Scientist: What is the target, and where does the binder sit on it?

Colleague: The target is CyaY, an iron-sulfur cluster assembly protein from Gammaproteobacteria. The binder, a nanobody, is modelled against a face made mostly of strands, bordered by loops and a short helical turn. All structures and outcomes here are computed predictions, not assay measurements.

Scientist: The target sequence is: MNEARFHDLVDALQQQVEDAFDDSDLDLDLENAGGVLTVRFENGSQLILSRQAPLRQLWVAAKSGGFHFDYDEASGLWRHDGSQEPLGALLNRATLEQGGEDVEFPGL

The starting nanobody is: EVQLVESGGGLVQPGGSLTLSCAASGFTGSVLMMAWYRQAPGKKRELVAGIESDGETYYMDSVKGRFTISRDNAKNSVYLQMNSLRAEDTAVYYCARVDRDYGRDLILLHWGQGTLVTVSS

A model of the two together, with the target as the first chain:
Amino acid sequence: MNEARFHDLVDALQQQVEDAFDDSDLDLDLENAGGVLTVRFENGSQLILSRQAPLRQLWVAAKSGGFHFDYDEASGLWRHDGSQEPLGALLNRATLEQGGEDVEFPGL
Amino acid sequence: EVQLVESGGGLVQPGGSLTLSCAASGFTGSVLMMAWYRQAPGKKRELVAGIESDGETYYMDSVKGRFTISRDNAKNSVYLQMNSLRAEDTAVYYCARVDRDYGRDLILLHWGQGTLVTVSS
């Protein structure tokens, strides 16, 4: 995938994440700086979605650690490069752990 | 409080070299990732180079072979050695780091204030 397409795909996923949090009952702050989406939960902890364009990977930092995701063209999902777990599953677990609410991420 | 201080920017001729430094203070815990971003006038901020906690490094294509990211964990510092500088490398350079603060059980992203690099003949 070329760099322009990679950025388009990451822009789309970050918008989906922002929309899901905006639709939630959570009291949190969203910031996007330098293409890095930061979700700050009420306790001050963050969930961070960073783009590593040289690798064509999404990097996600959560309390449980750092995780790399590849875009899978066949499913249209971002999948963990080791376990193949969809991004939405990690985001759900991280949000429950760090924000205390079960939030679904449709299409992720 | 965590503070990131960049230094080492300045005016340099094409083909020259600079070393950028970023020192962290007020931090307790471990680092997940450290990186350098840059923002040229009228452009979006972009990732230049990164180093993850396991020591894995990555570079944007245009700087590969010219720039080297390194770290000194004892000094809580990250460096960017920039060689063979070109006019298109002119930008404000920002350090960023993602930290795990075990005492507060938090994950945090920190940005520095930036240091200007100007490459001009």

Numbering is sequential along each chain, with no antibody scheme. The first step is I107Q in the binder's CDR3. I107 rests against target A62 and K63, and its backbone hydrogen-bonds to S45 and Q46. Is predicted binding better, worse or the same?

Colleague: Far worse, so the start remains the running best. The variant has no reliable placement on the target, which suggests that a polar amide is a poor substitute for this hydrophobic side chain.

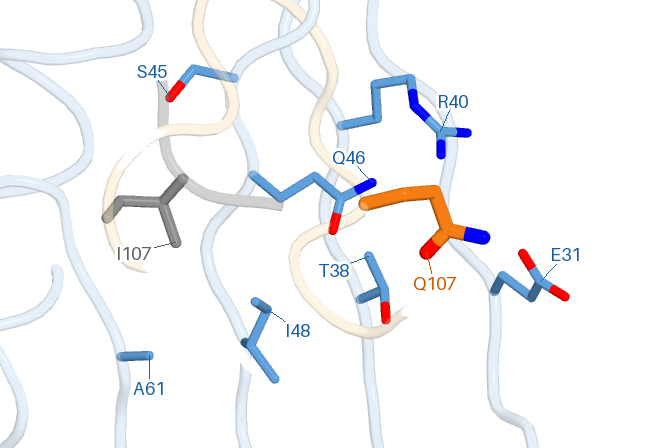
I107Q overlaid on the earlier pose near target S45, Q46, I48 and A61, with the old side chain gray, the new one orange and target residues blue. Each close-up shows one of several predicted models, with close polar atoms joined by dashes; some don't hold up in repeat predictions, and the text doesn't count them.

Scientist: Binder L32, in CDR1, lies against target W59. What's the predicted binding outcome of L32Y?

Colleague: A large reduction. Tyrosine keeps the W59 contact and reaches target G65, but binder Y58 loses its hydrogen bond to target Q52. The larger ring may nudge the binder out of position.

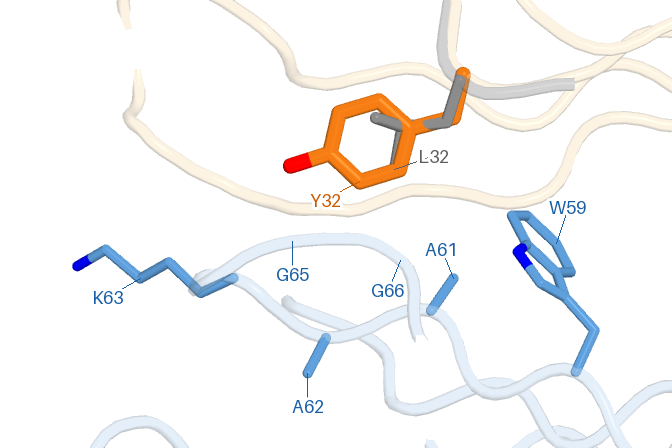
L32Y beside target W59 and G65.

Scientist: In CDR3, L106 touches target N43, G44 and S45. Does L106H make the modelled association less stable?

Colleague: No, it becomes more stable in the prediction, and L106H joins the running best. Histidine touches G44 and S45, while binder I107 gains contact with target A61. A more polar ring may suit this stretch of small and polar residues.

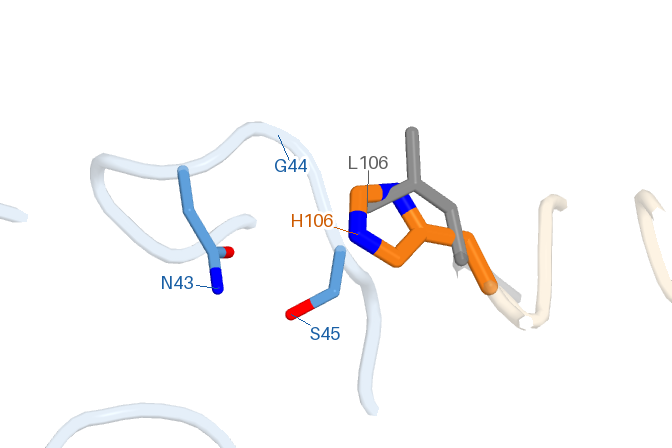
L106H beside target N43, G44 and S45.

Scientist: L109, also in CDR3, contacts target I48 and hydrogen-bonds through its backbone to Q46. Explain what L109F does to binding.

Colleague: It is predicted to impair binding severely. No dependable bound arrangement emerges, so perhaps the ring is hard to accommodate in this design.

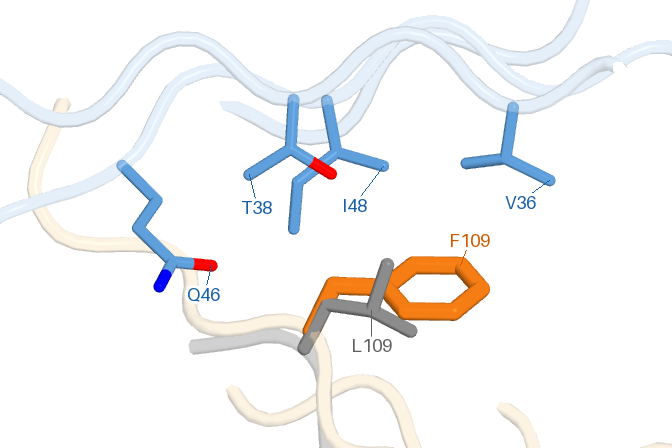
L109F overlaid on the earlier pose, with target V36, T38, Q46 and I48.

Scientist: E52 in CDR2 hydrogen-bonds to target Q52 and H68, while R104 in CDR3 has no consistent partner. Tell me what E52D/R104L does to affinity.

Colleague: It lowers predicted affinity sharply. D52 only grazes H68, and L104 finds no lasting contact. Aspartate is probably too short to make those bonds, though the two edits' effects cannot be separated.

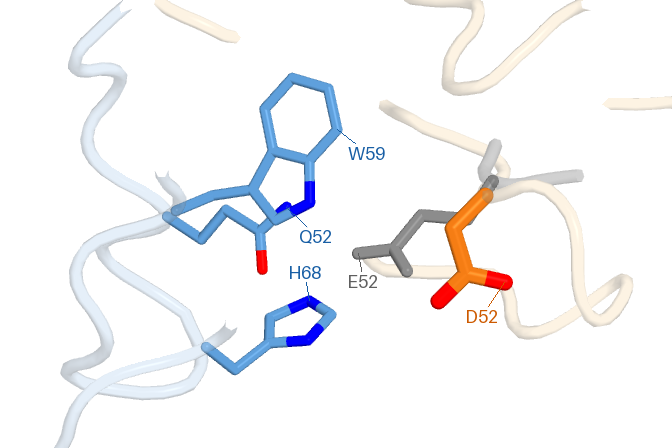
E52D beside target Q52, W59 and H68.

Scientist: M33 in CDR1 leans on target W59. After M33Y, does the binder bind more or less avidly?

Colleague: Much less avidly, the prediction suggests, and its position becomes uncertain. Flexible methionine may fit against the tryptophan in a way a rigid ring cannot.

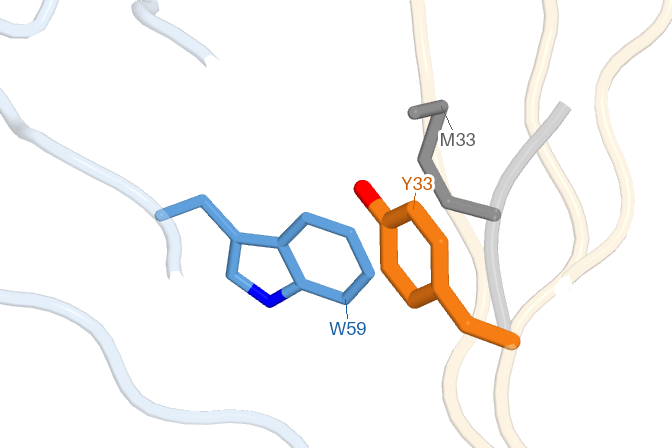
M33Y beside target W59.

Scientist: Binder I107 now touches target A61 and A62 and shares a backbone hydrogen bond with Q46. Is I107V better, worse or the same as the running best?

Colleague: Better in predicted binding, so the running best becomes L106H/I107V. Valine keeps both alanine contacts, although the backbone bond drops out. A smaller branched hydrophobe may fit more easily, but the contacts alone don't explain the gain.

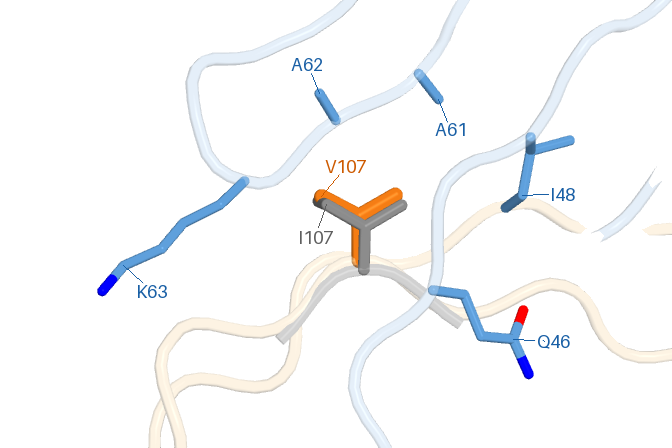
I107V among target Q46, I48, A61, A62 and K63.

Scientist: With V107 in place, binder L109 still meets target I48 and Q46. What's the binding outcome of L109F here?

Colleague: A large predicted reduction, again without a trustworthy placement. Trimming nearby position 107 apparently isn't enough to accommodate the ring.

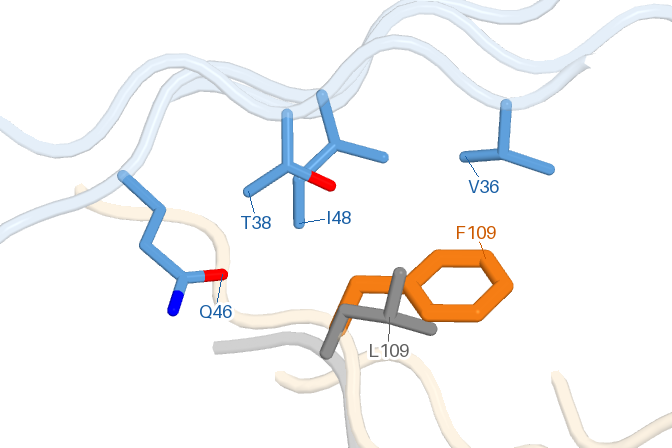
L109F superimposed on the earlier pose near target V36, T38, Q46 and I48.

Scientist: Y58 in CDR2 hydrogen-bonds to target Q52 and lies against Q52, P54 and L55. Does Y58W make the association less stable?

Colleague: Yes, far less stable as modelled. Tryptophan retains contact with Q52 and P54 but loses L55 and the hydrogen bond, and binder W111 leaves target V36. The bulkier ring may shift the wider interface.

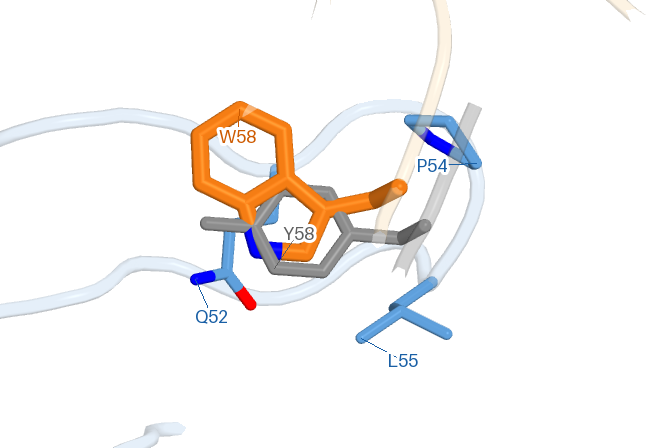
Y58W beside target Q52, P54 and L55.

Scientist: D105 in CDR3 sits against target K63. Explain what D105A does to binding.

Colleague: It impairs predicted binding. Alanine still touches K63, and binder V107 gains a backbone bond with target Q46. The likely cost is the negative charge beside the lysine, which forms a salt bridge with D105 in the starting design.

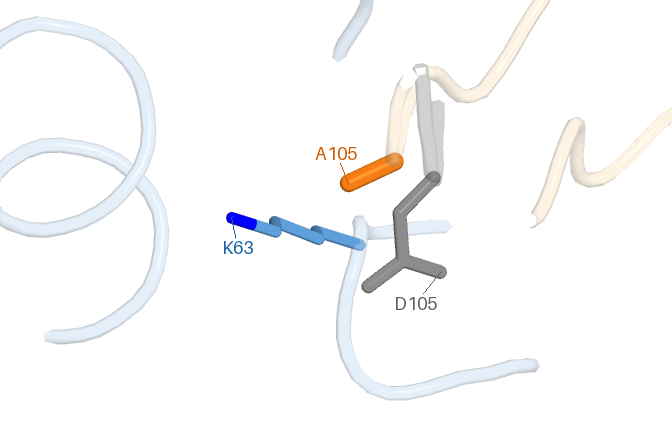
D105A beside target K63.

Scientist: R100 in CDR3 hydrogen-bonds to the backbone of target K63. Tell me what R100T does to affinity.

Colleague: It lowers computed affinity greatly. Threonine makes no persistent contact, presumably because it cannot reach. Binder V107 picks up the Q46 backbone bond and a K63 contact, but these don't compensate.

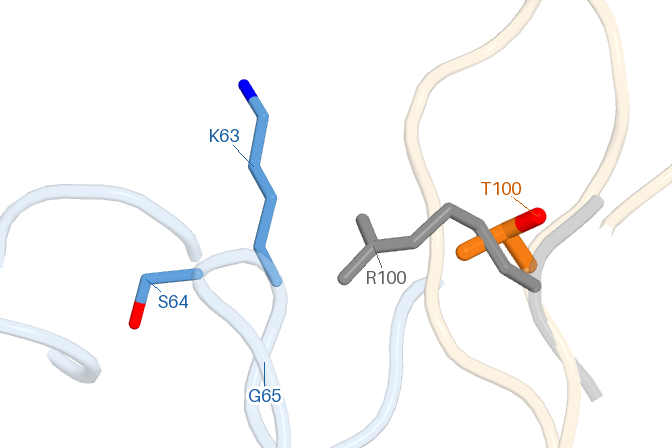
R100T near target K63, S64 and G65.

Scientist: Binder V107 nestles against target A61 and A62. After V107S, is binding more or less avid?

Colleague: Far less avid by prediction, with no well-defined complex. Both serine and glutamine fare badly where isoleucine and valine serve, so this position probably needs a nonpolar side chain.

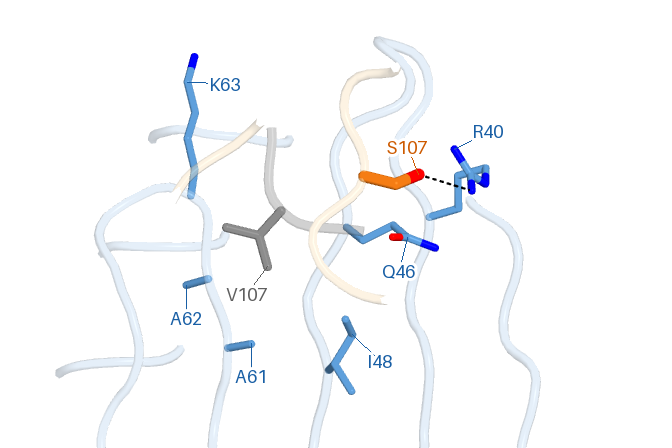
V107S overlaid on the earlier pose near target Q46, I48, A61 and A62.

Scientist: Back to binder R100 and its bond to the target K63 backbone. Is R100Q better, worse or the same as the running best?

Colleague: Far worse for predicted binding. Yet glutamine keeps that bond, and V107 gains the same contacts as with R100T, so the contacts don't explain it. Taken together, the two edits suggest that arginine's charge or full length matters.

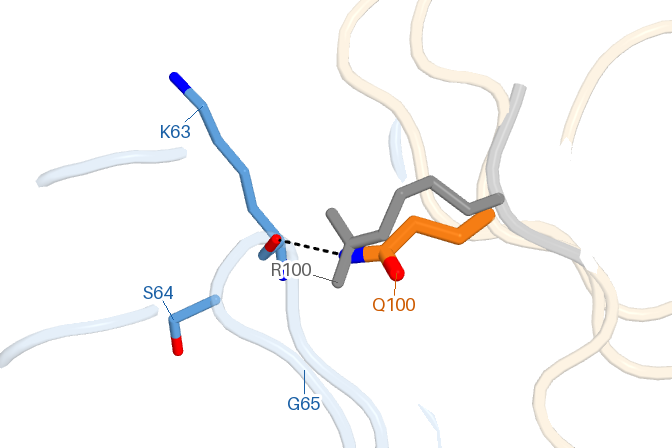
R100Q near target K63, S64 and G65.

Scientist: And for binder D105, against target K63, what's the binding outcome of D105S?

Colleague: A large reduction is predicted. Serine still touches K63, while binder W111 loses target V36. Like alanine, serine is uncharged, which supports the idea that this lysine favors an acidic partner.

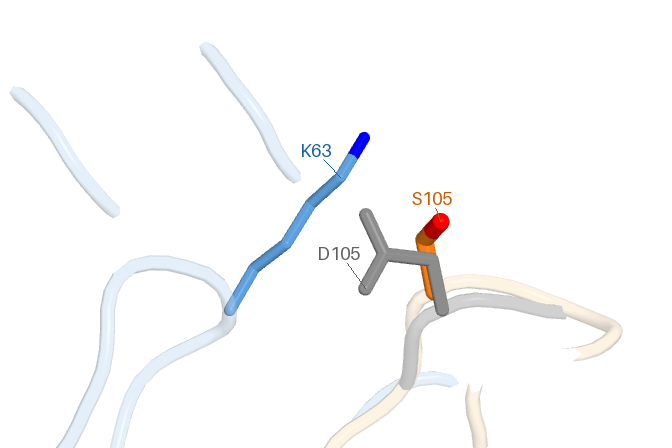
D105S beside target K63.

Scientist: E56 in CDR2 has no regular target contact, and binder L109 touches target I48 and bonds to Q46. Does E56K/L109F make the association less stable?

Colleague: No, the predicted association is more stable, and both edits enter the running best. F109 keeps the Q46 backbone bond and covers target V36 as well as I48, while K56 just brushes target L55, Q57 and H68. Binder W111 gains target G34, and binder V98 loses I48.

L109F alone fares far worse on this same background, so its effect appears to depend on E56K. Reversing that charge may help against an acidic target, but such faint contacts establish no mechanism, and no variant shows E56K alone.

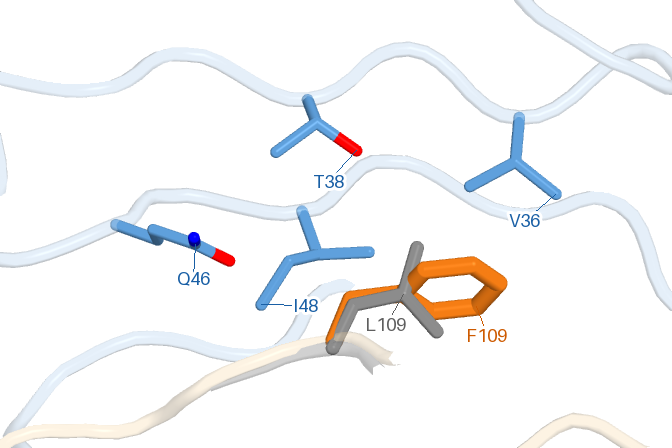
L109F among target V36, T38, Q46 and I48.

Scientist: Binder Y58 still hydrogen-bonds to target Q52 and contacts Q52, P54 and L55. Explain what Y58F does to binding.

Colleague: It leaves predicted binding about unchanged, and the running best keeps tyrosine. Phenylalanine gives up the hydrogen bond but preserves the packing. Set beside Y58W, this suggests that ring size matters more than the hydroxyl.

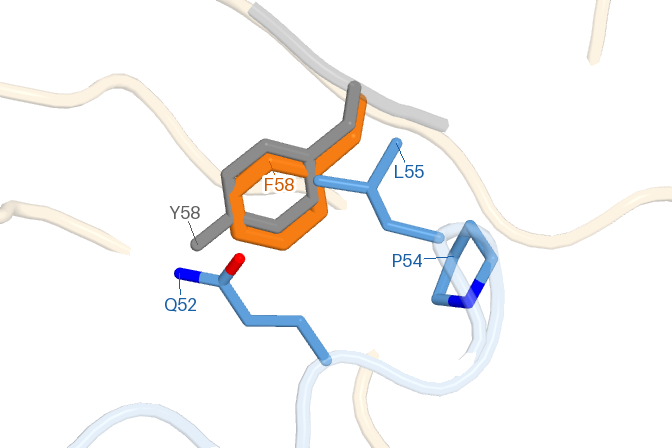
Y58F beside target Q52, P54 and L55.

Scientist: Which design is best overall?

Colleague: The one carrying E56K/L106H/I107V/L109F, predicted to bind far better than the start. Its sequence is: EVQLVESGGGLVQPGGSLTLSCAASGFTGSVLMMAWYRQAPGKKRELVAGIESDGKTYYMDSVKGRFTISRDNAKNSVYLQMNSLRAEDTAVYYCARVDRDYGRDHVLFHWGQGTLVTVSS

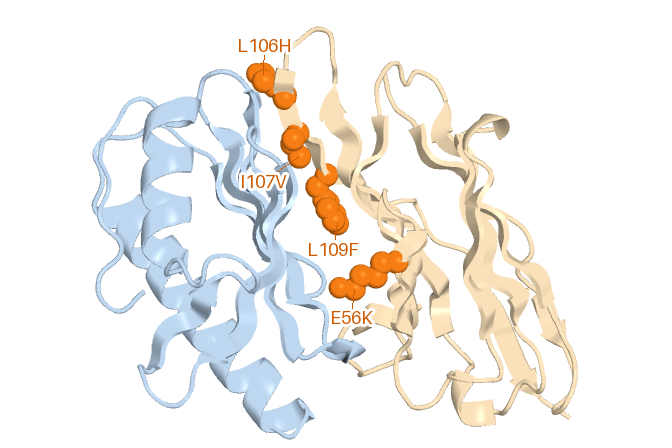
The final complex, with the target pale blue, the binder pale orange and the side chains of E56K/L106H/I107V/L109F as orange spheres.

Scientist: So what does this target want from a binder?

Colleague: The predictions favor a CDR3 with a compact hydrophobe at 107 against target A62, histidine over leucine at 106 beside G44 and S45, and both R100 and D105 engaging target K63. Position 109 takes leucine against target I48, or phenylalanine when E56K accompanies it.

Outside CDR3, they favor L32 and M33 on target W59, tyrosine or phenylalanine at 58 against target P54 and L55, and probably glutamate at 52 to reach target Q52 and H68. Framework Y37, R45 and W111 cover target G34 and V36, though no step varies them.

They disfavor tyrosine at binder 32 or 33, tryptophan at 58, polar side chains at 107, and loss of charge at 100 or 105, even when the replacement keeps the same contact.